# A nanobody against the strands and tail of a Kaiserbacteria toxin

The site on this toxin from Candidatus Kaiserbacteria poses a mixed chemical problem. Hydrophobic side chains on its strands sit between an acidic stretch and a basic helix that runs into a polar tail. A binder has to cover the greasy parts without leaving nearby charges and backbone groups short of partners.

Target sequence: MRWPFTGLRIEWSEEKNLKLIRARGVSFDDVVRAIEEDQFIDLIPHWDERKYSHQKAIVVLLNGYIHVVPCVVDKEKVFFKTIFPSRKIAQKYLSNS

Starting nanobody: QVQLQESGGGLVQPGGSLRLSCAASGSTISKYIMGWYRQPPGKQREWVATILNKSKTHYADSVKGRFAISRDNAKNTVYLQMNDLKPEDTAVYYCNAYDPAHISWGQGTQVTVSS

This is the structural model for those sequences.
């Protein structure tokens, strides 16, 4: 699947970005680089649609491992909320899936 | 859990080709996301290639167009075809299998690209 938001600005909280670097060794800049390097995998609905019905999640490879980036999308931008590895989402991409 | 053994490494001249194999035992490769990583001399291990469900493949930018990952479920084996090899491809190459519970690594196979 190709990145569907060409032309939109990509934004995030830098405070959150610094927390992610410290806690998980990943950054929103890593996600942007992965998108540019064709490591975007999928766009999926947010798993908690009752609470976050207008949110989506980006599925991306970071250093060969599946990561999930919840985001809010409008006409002008994609706002990245966080980054986490997801064992449940990775299961969807196992060879026998 | 799954055990992985790489083979097919060796010494090759620039511009040459090698095919690496990763034989799996103890489980089937169809249950995992399979990938290749490499560790160049004096550097950290870096990602090379991943094969996902429906044979979708992803590559590090440095190897796109030159390397191809594939799998043969009947032989329980993953391959890395390496073409147009360059001195900077010199590394120990590792096979990787991961699923929600586990990450497994092979012991590695040396690839040396040198005149």
């Amino acid at each position: 699947m190709r990145w569907p938001f060409t032309g939109l600005r990509i934004e995030w909280s830098e405070e959150k970005n610094l927390k992610l670097i410290r806690a998980r060794g990943v950054s929103f800049d890593d996600v942007v680089r992965a998108i540019e390097e064709d490591q975007f995998i999928d766009l999926i609905p947010h798993w908690d649609e009752r609470k976050y019905s207008h949110q989506k999640a980006i599925v991306v490879l970071l250093n060969g491992y599946i990561h999930v980036v919840p985001c809010v999308v409008d006409k002008e931008k994609v706002f990245f909320k966080t980054i986490f590895p997801s064992r449940k989402i990775a299961q969807k991409y196992l060879s026998n899936s | 859990q799954v055990q992985l053994q790489e083979s097919g490494g060796g010494l090759v001249q620039p511009g040459g080709s090698l095919r690496l194999s990763c034989a799996a035992s103890g489980s089937t490769i169809s249950k995992y996301i399979m990938g290749w990583y490499r560790q160049p001399p004096g550097k950290q291990r870096e990602w090379v290639a991943t094969i996902l469900n429906k044979s979708k493949t992803h590559y590090a930018d440095s190897v796109k167009g030159r390397f191809a990952i594939s799998r043969d479920n009947a032989k329980n084996t993953v391959y890395l075809q390496m073409n147009d090899l360059k001195p900077e491809d010199t590394a120990v190459y590792y096979c990787n299998a991961y699923d929600p519970a586990h990450i497994s690594w092979g012991q590695g196979t040396q690839v040396t690209v040198s005149s």

All structures here are models, and the effects on binding are predicted from them rather than measured. Numbering is sequential along each chain, with no antibody scheme. Mutations are always in the nanobody, and each trial is compared with the parent sequence, the best design up to that point.

## CDR1 and CDR2 at the tail

Trial 1 makes S30→H/I33→L. S30 pairs its backbone with the toxin's N96, and I33 rests on toxin Y93 and L94. All told, the variant is predicted to bind far more weakly. H30 only grazes toxin L94, L33 trades toxin Y93 for Y65, and the nanobody's Y32 loses its hydrogen bonds to toxin S95. A new salt bridge from nanobody D99 to toxin R87 apparently cannot make up for the loosened tail.

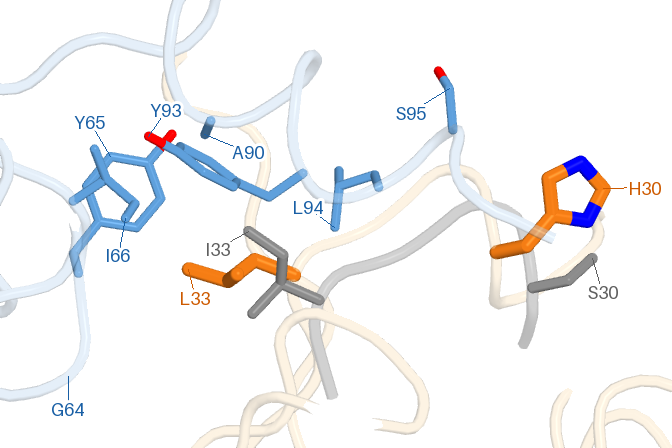
S30→H/I33→L near target Y65, Y93, L94 and S95, with old side chains gray, new ones orange and target residues blue. These views use one predicted model apiece and draw its polar contacts as dashes; the description keeps to bonds found in a majority of the models.

Trial 2 is N53→Y/A101→F. N53 hydrogen-bonds to the backbone of toxin K92, Y93 and S97, while A101 brushes toxin R87. The predicted result is a large loss, with no reliable pose. A ring may not fit where the small amide does, though either mutation could be responsible.

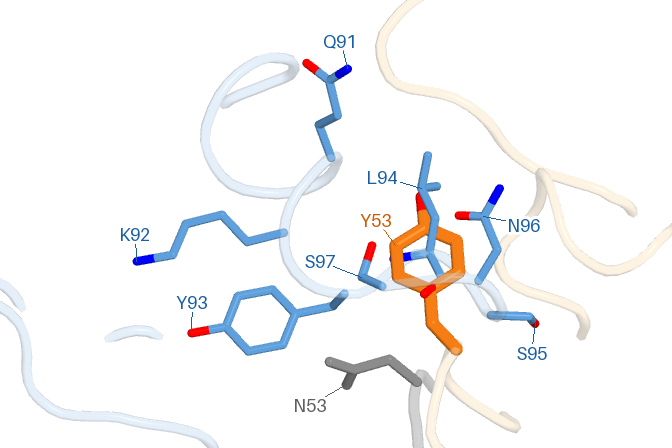
N53→Y laid onto the earlier design's pose, beside target residues Q91 to S97.

## CDR3 and the helix

Trial 3 changes only D99→N, a residue that just reaches toxin L94. Predicted binding goes up. N99 packs against that leucine, nanobody I33 gains toxin A90, and nanobody Y98 bonds to the backbone of toxin G64. A neutral amide is probably cheaper than a carboxylate to bury beside a hydrophobic residue. The mutation joins the parent sequence.

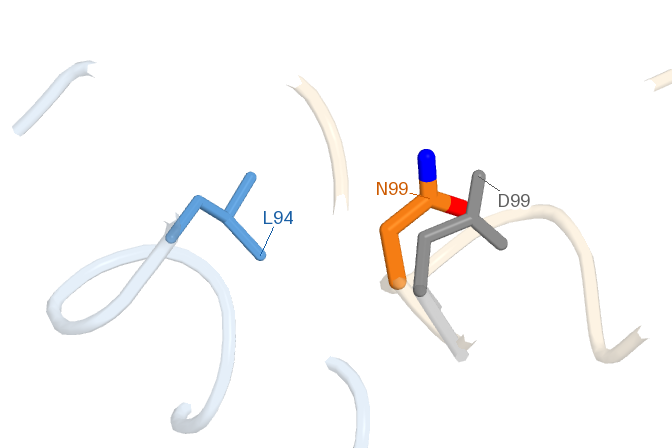
D99→N beside target L94.

In trial 4, H102→S/I103→D replaces two marginal contacts: both residues skim toxin R87, and I103 also skims Y65. Overall, the modelled variant binds more strongly. S102 holds no steady contact, but D103 packs on toxin Y65 and hydrogen-bonds to it. An acceptor for the tyrosine hydroxyl plausibly helps, although the two mutations are not separated. Both are kept.

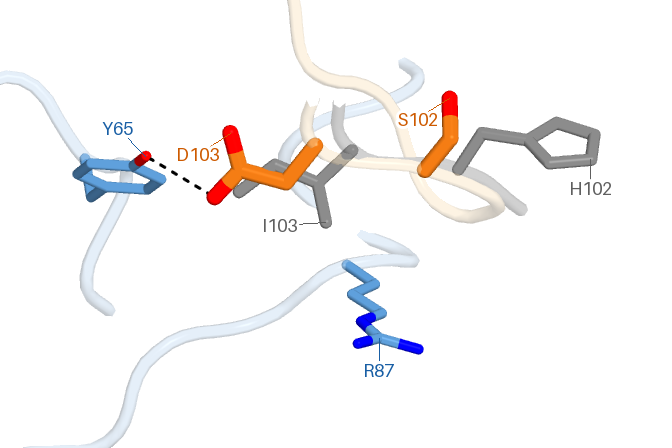
H102→S/I103→D with target Y65 and R87.

## Backbone pairing along the tail

Trial 5 tries S30→N, where the serine packs on toxin N96 and pairs with its backbone. The comparison predicts parity with the parent sequence. Asparagine keeps both interactions, as one might expect when the main chain does the bonding. S30 stays.

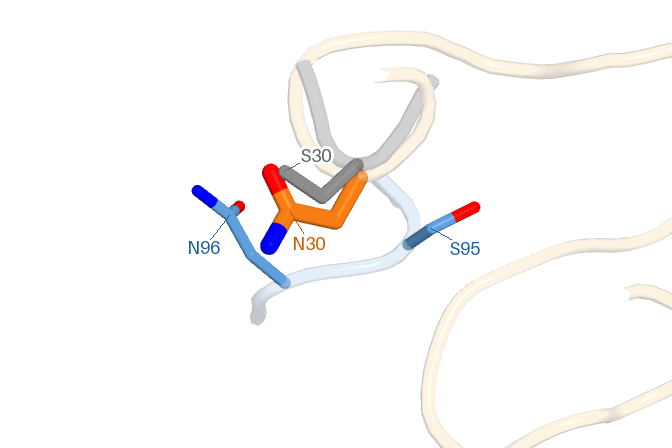
S30→N with target S95 and N96.

Trial 6 is M34→S/K54→E. Both residues lightly touch toxin S95, and K54 also reaches S97. Computed binding stays about level. S34 makes no lasting contact and E54 hydrogen-bonds to toxin S95, while nanobody S30 and Y32 lose their backbone bonds to the tail. New contacts may offset the lost ones, but neither mutation is adopted.

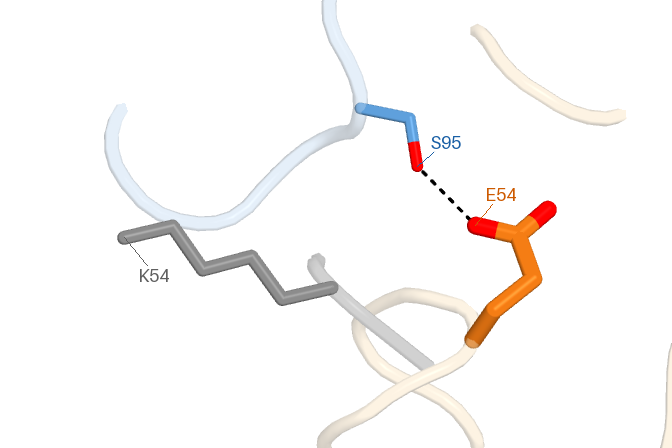
K54→E beside target S95, with the old binder laid onto the new pose.

Trial 7, S30→K/N53→T, alters two tail contacts: S30 pairs with the backbone of toxin N96, and N53 with that of Y93. On balance, predicted binding is far weaker, and the complex has no dependable pose. Branched threonine may suit the position poorly, or lysine may disturb CDR1; the pair cannot tell us which.

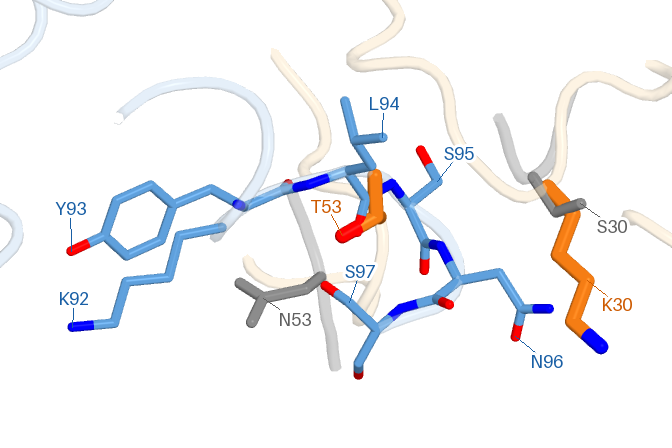
S30→K/N53→T laid onto the earlier design's pose, along target residues K92 to S97.

## The strand face and the adjoining helix

Trial 8 makes Y59→F/Y98→H. Y59 bonds through its backbone to toxin Q39, while Y98 packs on toxin Y65 and bonds to the backbone of G64 and I66. Against the parent sequence, the prediction is a loss. F59 keeps its bond, whereas H98 keeps only the packing, and nanobody I33 slips off toxin A90 and Y93. The shorter reach of histidine is the likelier cause.

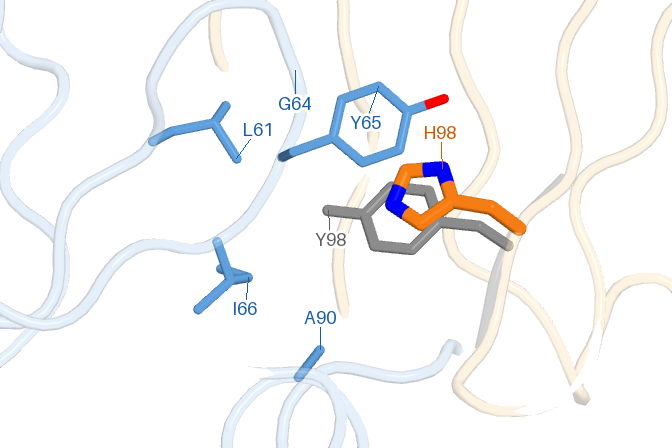
Y98→H with target G64, Y65, I66 and A90.

Trial 9 is I29→Y/L52→F. I29 barely meets toxin S95, and L52 lies against toxin I41. Predicted binding drops sharply. Y29 finds no steady partner, while F52 spreads over toxin I41, L61 and I66, and nanobody S30 and Y32 lose their bonds to the tail. Extra bulk may shift the nanobody, buying hydrophobic contact at the cost of backbone pairing.

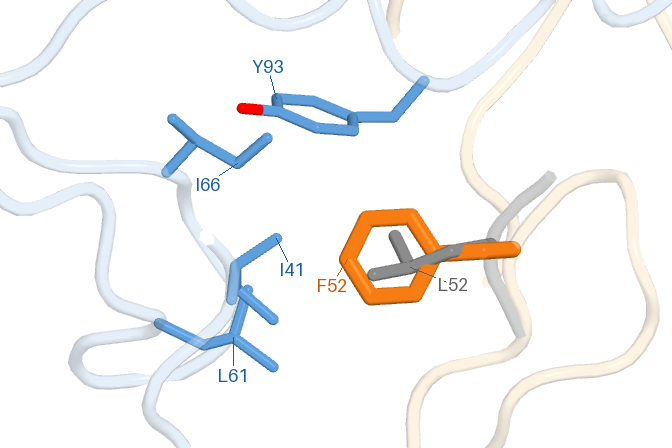
L52→F among target I41, L61, I66 and Y93.

In trial 10, M34→T/P100→E replaces a methionine that grazes toxin S95 and a proline packed on toxin R87 and Q91. Taken together, the mutations are predicted to strengthen binding. T34 has no stable contact. E100 adds packing on toxin K88 and bonds through its backbone to R87 and Q91, and the nanobody's own N96 bonds to toxin Y65. Losing proline may free the loop, and an acid suits this basic helix, though no salt bridge appears and T34 may contribute. Both are carried forward.

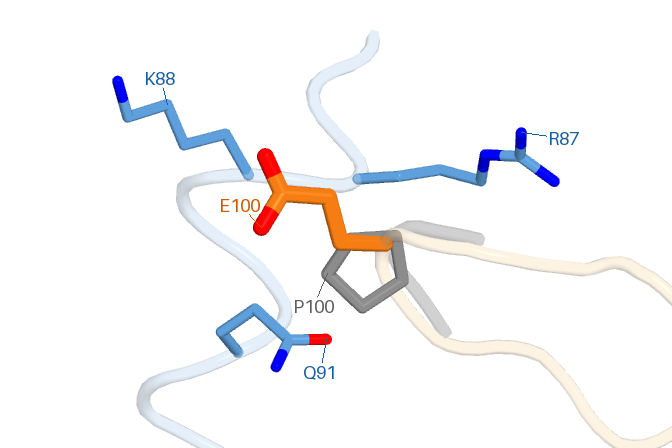
P100→E against target R87, K88 and Q91.

Trial 11 tests I29→V/H58→K. I29 now has no steady contact; H58 hydrogen-bonds to toxin Q39 and the D38 backbone, and packs on Q39, I41 and L61. The predicted result is a draw. V29 brushes toxin S95, and K58 forms a salt bridge with toxin D38 and bonds to the D38 and F40 backbone. Giving up Q39, along with nanobody L52's contact with toxin I41, may cancel the benefit. The parent sequence stands.

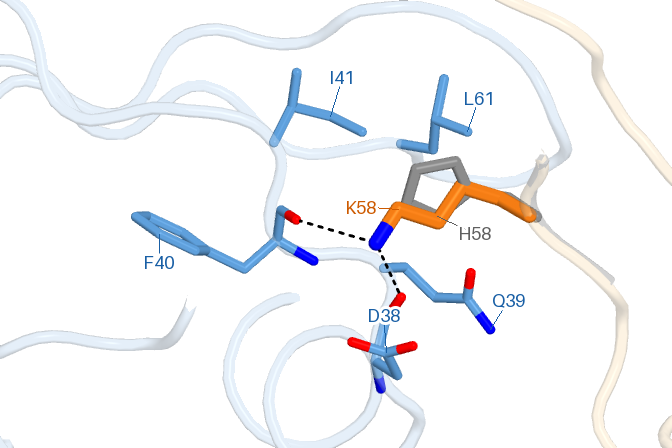
H58→K with target D38, Q39, F40, I41 and L61.

Trial 12, L52→G, removes the side chain that covers toxin I41. All told, the variant is expected to bind much more weakly. Glycine holds no contact, and the backbone pairing of nanobody S30 and Y32 with the tail is lost too. This single mutation suggests that leucine helps seat the whole nanobody.

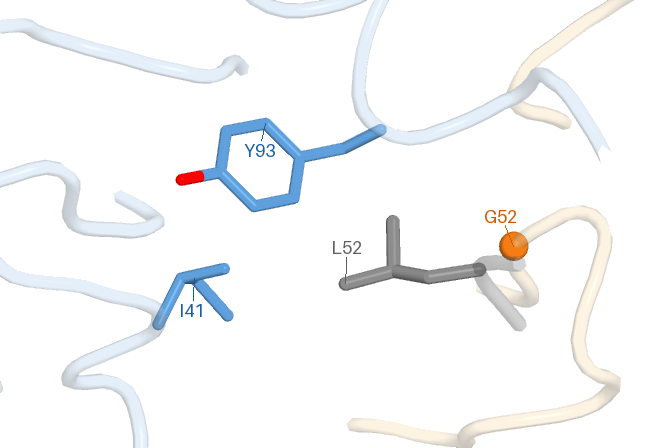
L52→G near target I41 and Y93.

Trial 13 combines L52→F/Y98→L. L52 sits on toxin I41, and Y98 bonds to the toxin backbone at G64 and I66 while packing on Y65 and R87. The prediction is a heavy loss, without a trustworthy pose. Leucine cannot make the tyrosine's side-chain hydrogen bonds, and phenylalanine may again be too bulky.

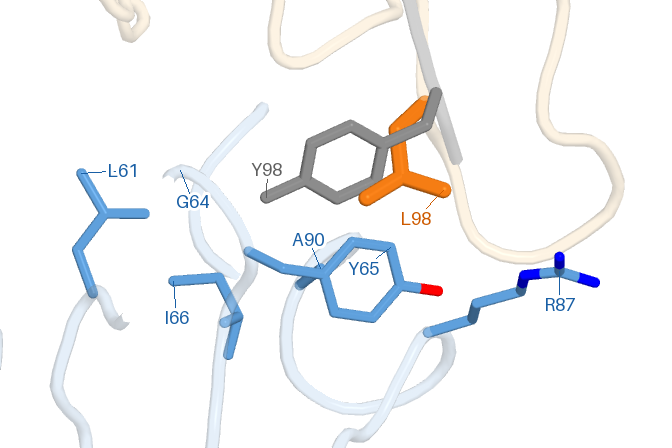
Y98→L with target G64, Y65, I66 and R87.

Trial 14 is T50→Q/S102→E, where T50 packs on toxin L61 and S102 only brushes toxin R87. Modelled binding goes down. Q50 reaches toxin L61 and G64, and E102 makes a backbone bond to R87. However, nanobody Y37 leaves toxin Y65 and nanobody N53 loses its bond to toxin S97. The longer glutamine may crowd the strand face, but its effect is not isolated.

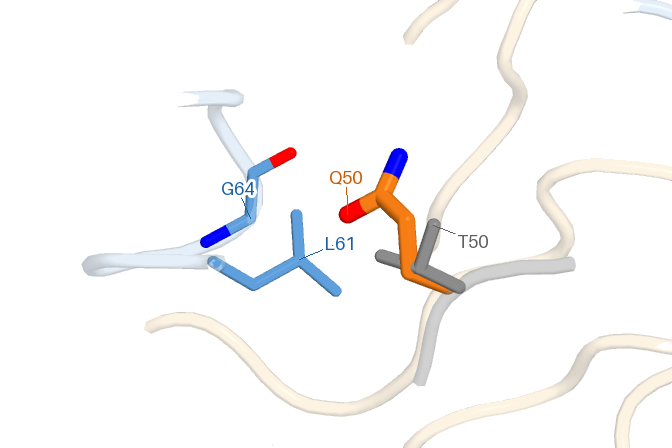
T50→Q beside target L61 and G64.

## The loop around toxin Y65

Trial 15 makes Y98→N alone, replacing the residue that links toxin G64, Y65, I66 and R87. Overall, predicted binding is weaker. N98 still packs on toxin Y65 but loses the other contacts, even as nanobody Y37 gains a bond to the G64 backbone. Polarity alone seems insufficient; the position probably needs tyrosine's length and ring as well.

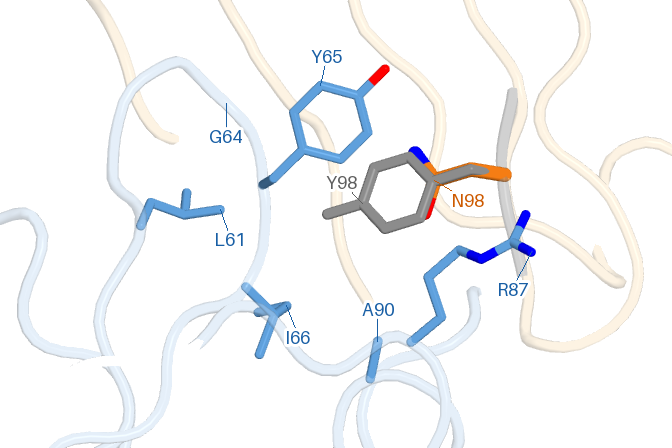
Y98→N with target G64, Y65, I66 and R87.

## The helix end and the tail

Trial 16, I33→M/N99→Y, changes two residues that pack on toxin L94, with I33 also covering A90 and Y93. The computed result falls far below the parent sequence, and no pose is convincing. Two longer side chains may overfill the space around that leucine.

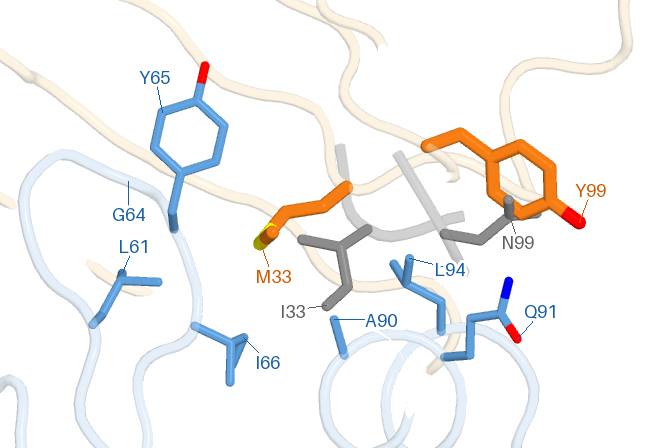
I33→M/N99→Y near target Y65, A90, Q91 and L94.

Trial 17 is S30→A/Y32→K. S30 now pairs with the backbone of toxin S95 and N96, and Y32 with that of S95. Predicted binding declines. A30 and K32 merely graze the tail, and nanobody N53 and N99 lose toxin S97 and L94, respectively. Even main-chain bonds seem to depend on side chains that hold the loop in shape.

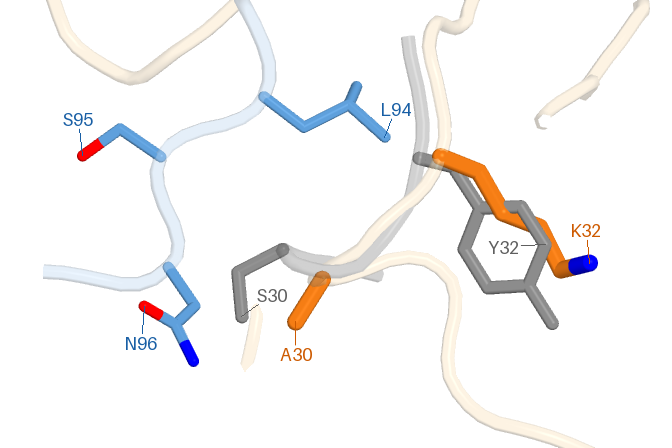
S30→A/Y32→K with target L94, S95 and N96.

## From CDR3 across to the acidic stretch

Trial 18 makes Y98→K/N99→Q, replacing the tyrosine bonded to toxin G64 and I66 and the asparagine on toxin L94. On balance, the variant is predicted to bind far more weakly. K98 packs on toxin G64 and Y65 without those hydrogen bonds, and Q99 leaves L94 to skim Y65 and R87. CDR1 also loses backbone pairing with the tail, suggesting that the whole pose shifts.

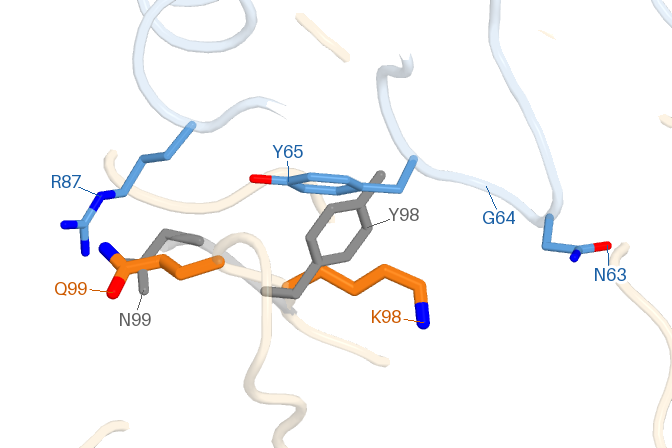
Y98→K/N99→Q near target G64, Y65 and R87, with the old binder laid onto the new pose.

Trial 19 is H58→Q/Y98→L. H58 holds toxin D38, Q39, I41 and L61, and Y98 holds the region around toxin Y65. The prediction is a large loss with no credible pose. Losing the tyrosine probably contributes, given trial 15, but the share due to Q58 is unknown.

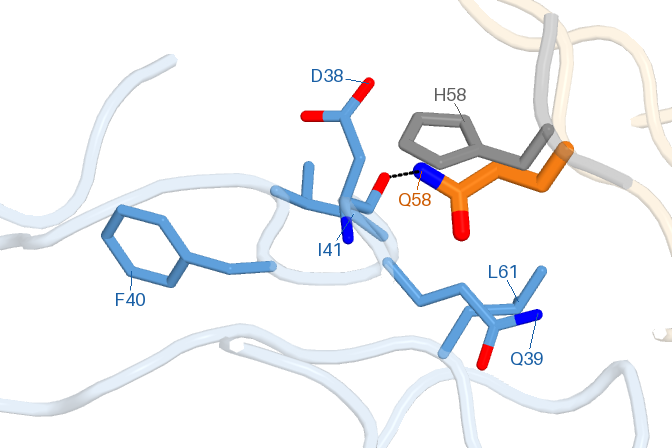
H58→Q with target D38, Q39, I41 and L61.

## What the toxin asks of a binder

The best design comes from trial 10. It carries M34→T/D99→N/P100→E/H102→S/I103→D and is predicted to bind far better than the start, with a confidently modelled interface.

Final nanobody: QVQLQESGGGLVQPGGSLRLSCAASGSTISKYITGWYRQPPGKQREWVATILNKSKTHYADSVKGRFAISRDNAKNTVYLQMNDLKPEDTAVYYCNAYNEASDSWGQGTQVTVSS

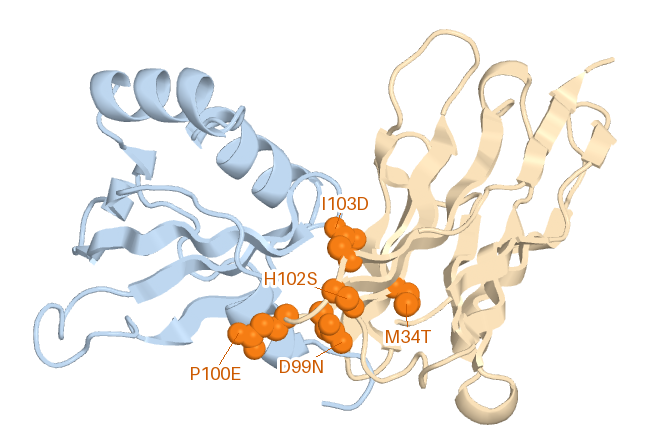
The final complex, with the target pale blue, the binder pale orange and side chains that differ from the start as orange spheres.

Along the toxin's tail, the predictions favor backbone pairing from nanobody positions 30, 32 and 53, with serine or asparagine at 30 and the original tyrosine and asparagine at the other two. Moderate-sized nanobody side chains suit the hydrophobic patches: I33 on toxin A90, Y93 and L94, L52 on toxin I41, and T50 on toxin L61. Near the toxin's acidic stretch, position 58 appears to accept histidine or lysine, both able to pack and donate hydrogen bonds.

In CDR3, the models favor tyrosine at 98 to reach the toxin backbone around Y65, and a small neutral amide at 99 against toxin L94. Glutamate at 100 along the basic helix and aspartate at 103 beside toxin Y65 also look suitable, though each arrives with a second mutation.

The predictions argue against removing the side chain at 52 or shortening that at 98. Less certainly, they disfavor added bulk at 33, 52, 53 and 99, and new contacts gained at the expense of backbone pairing with the tail.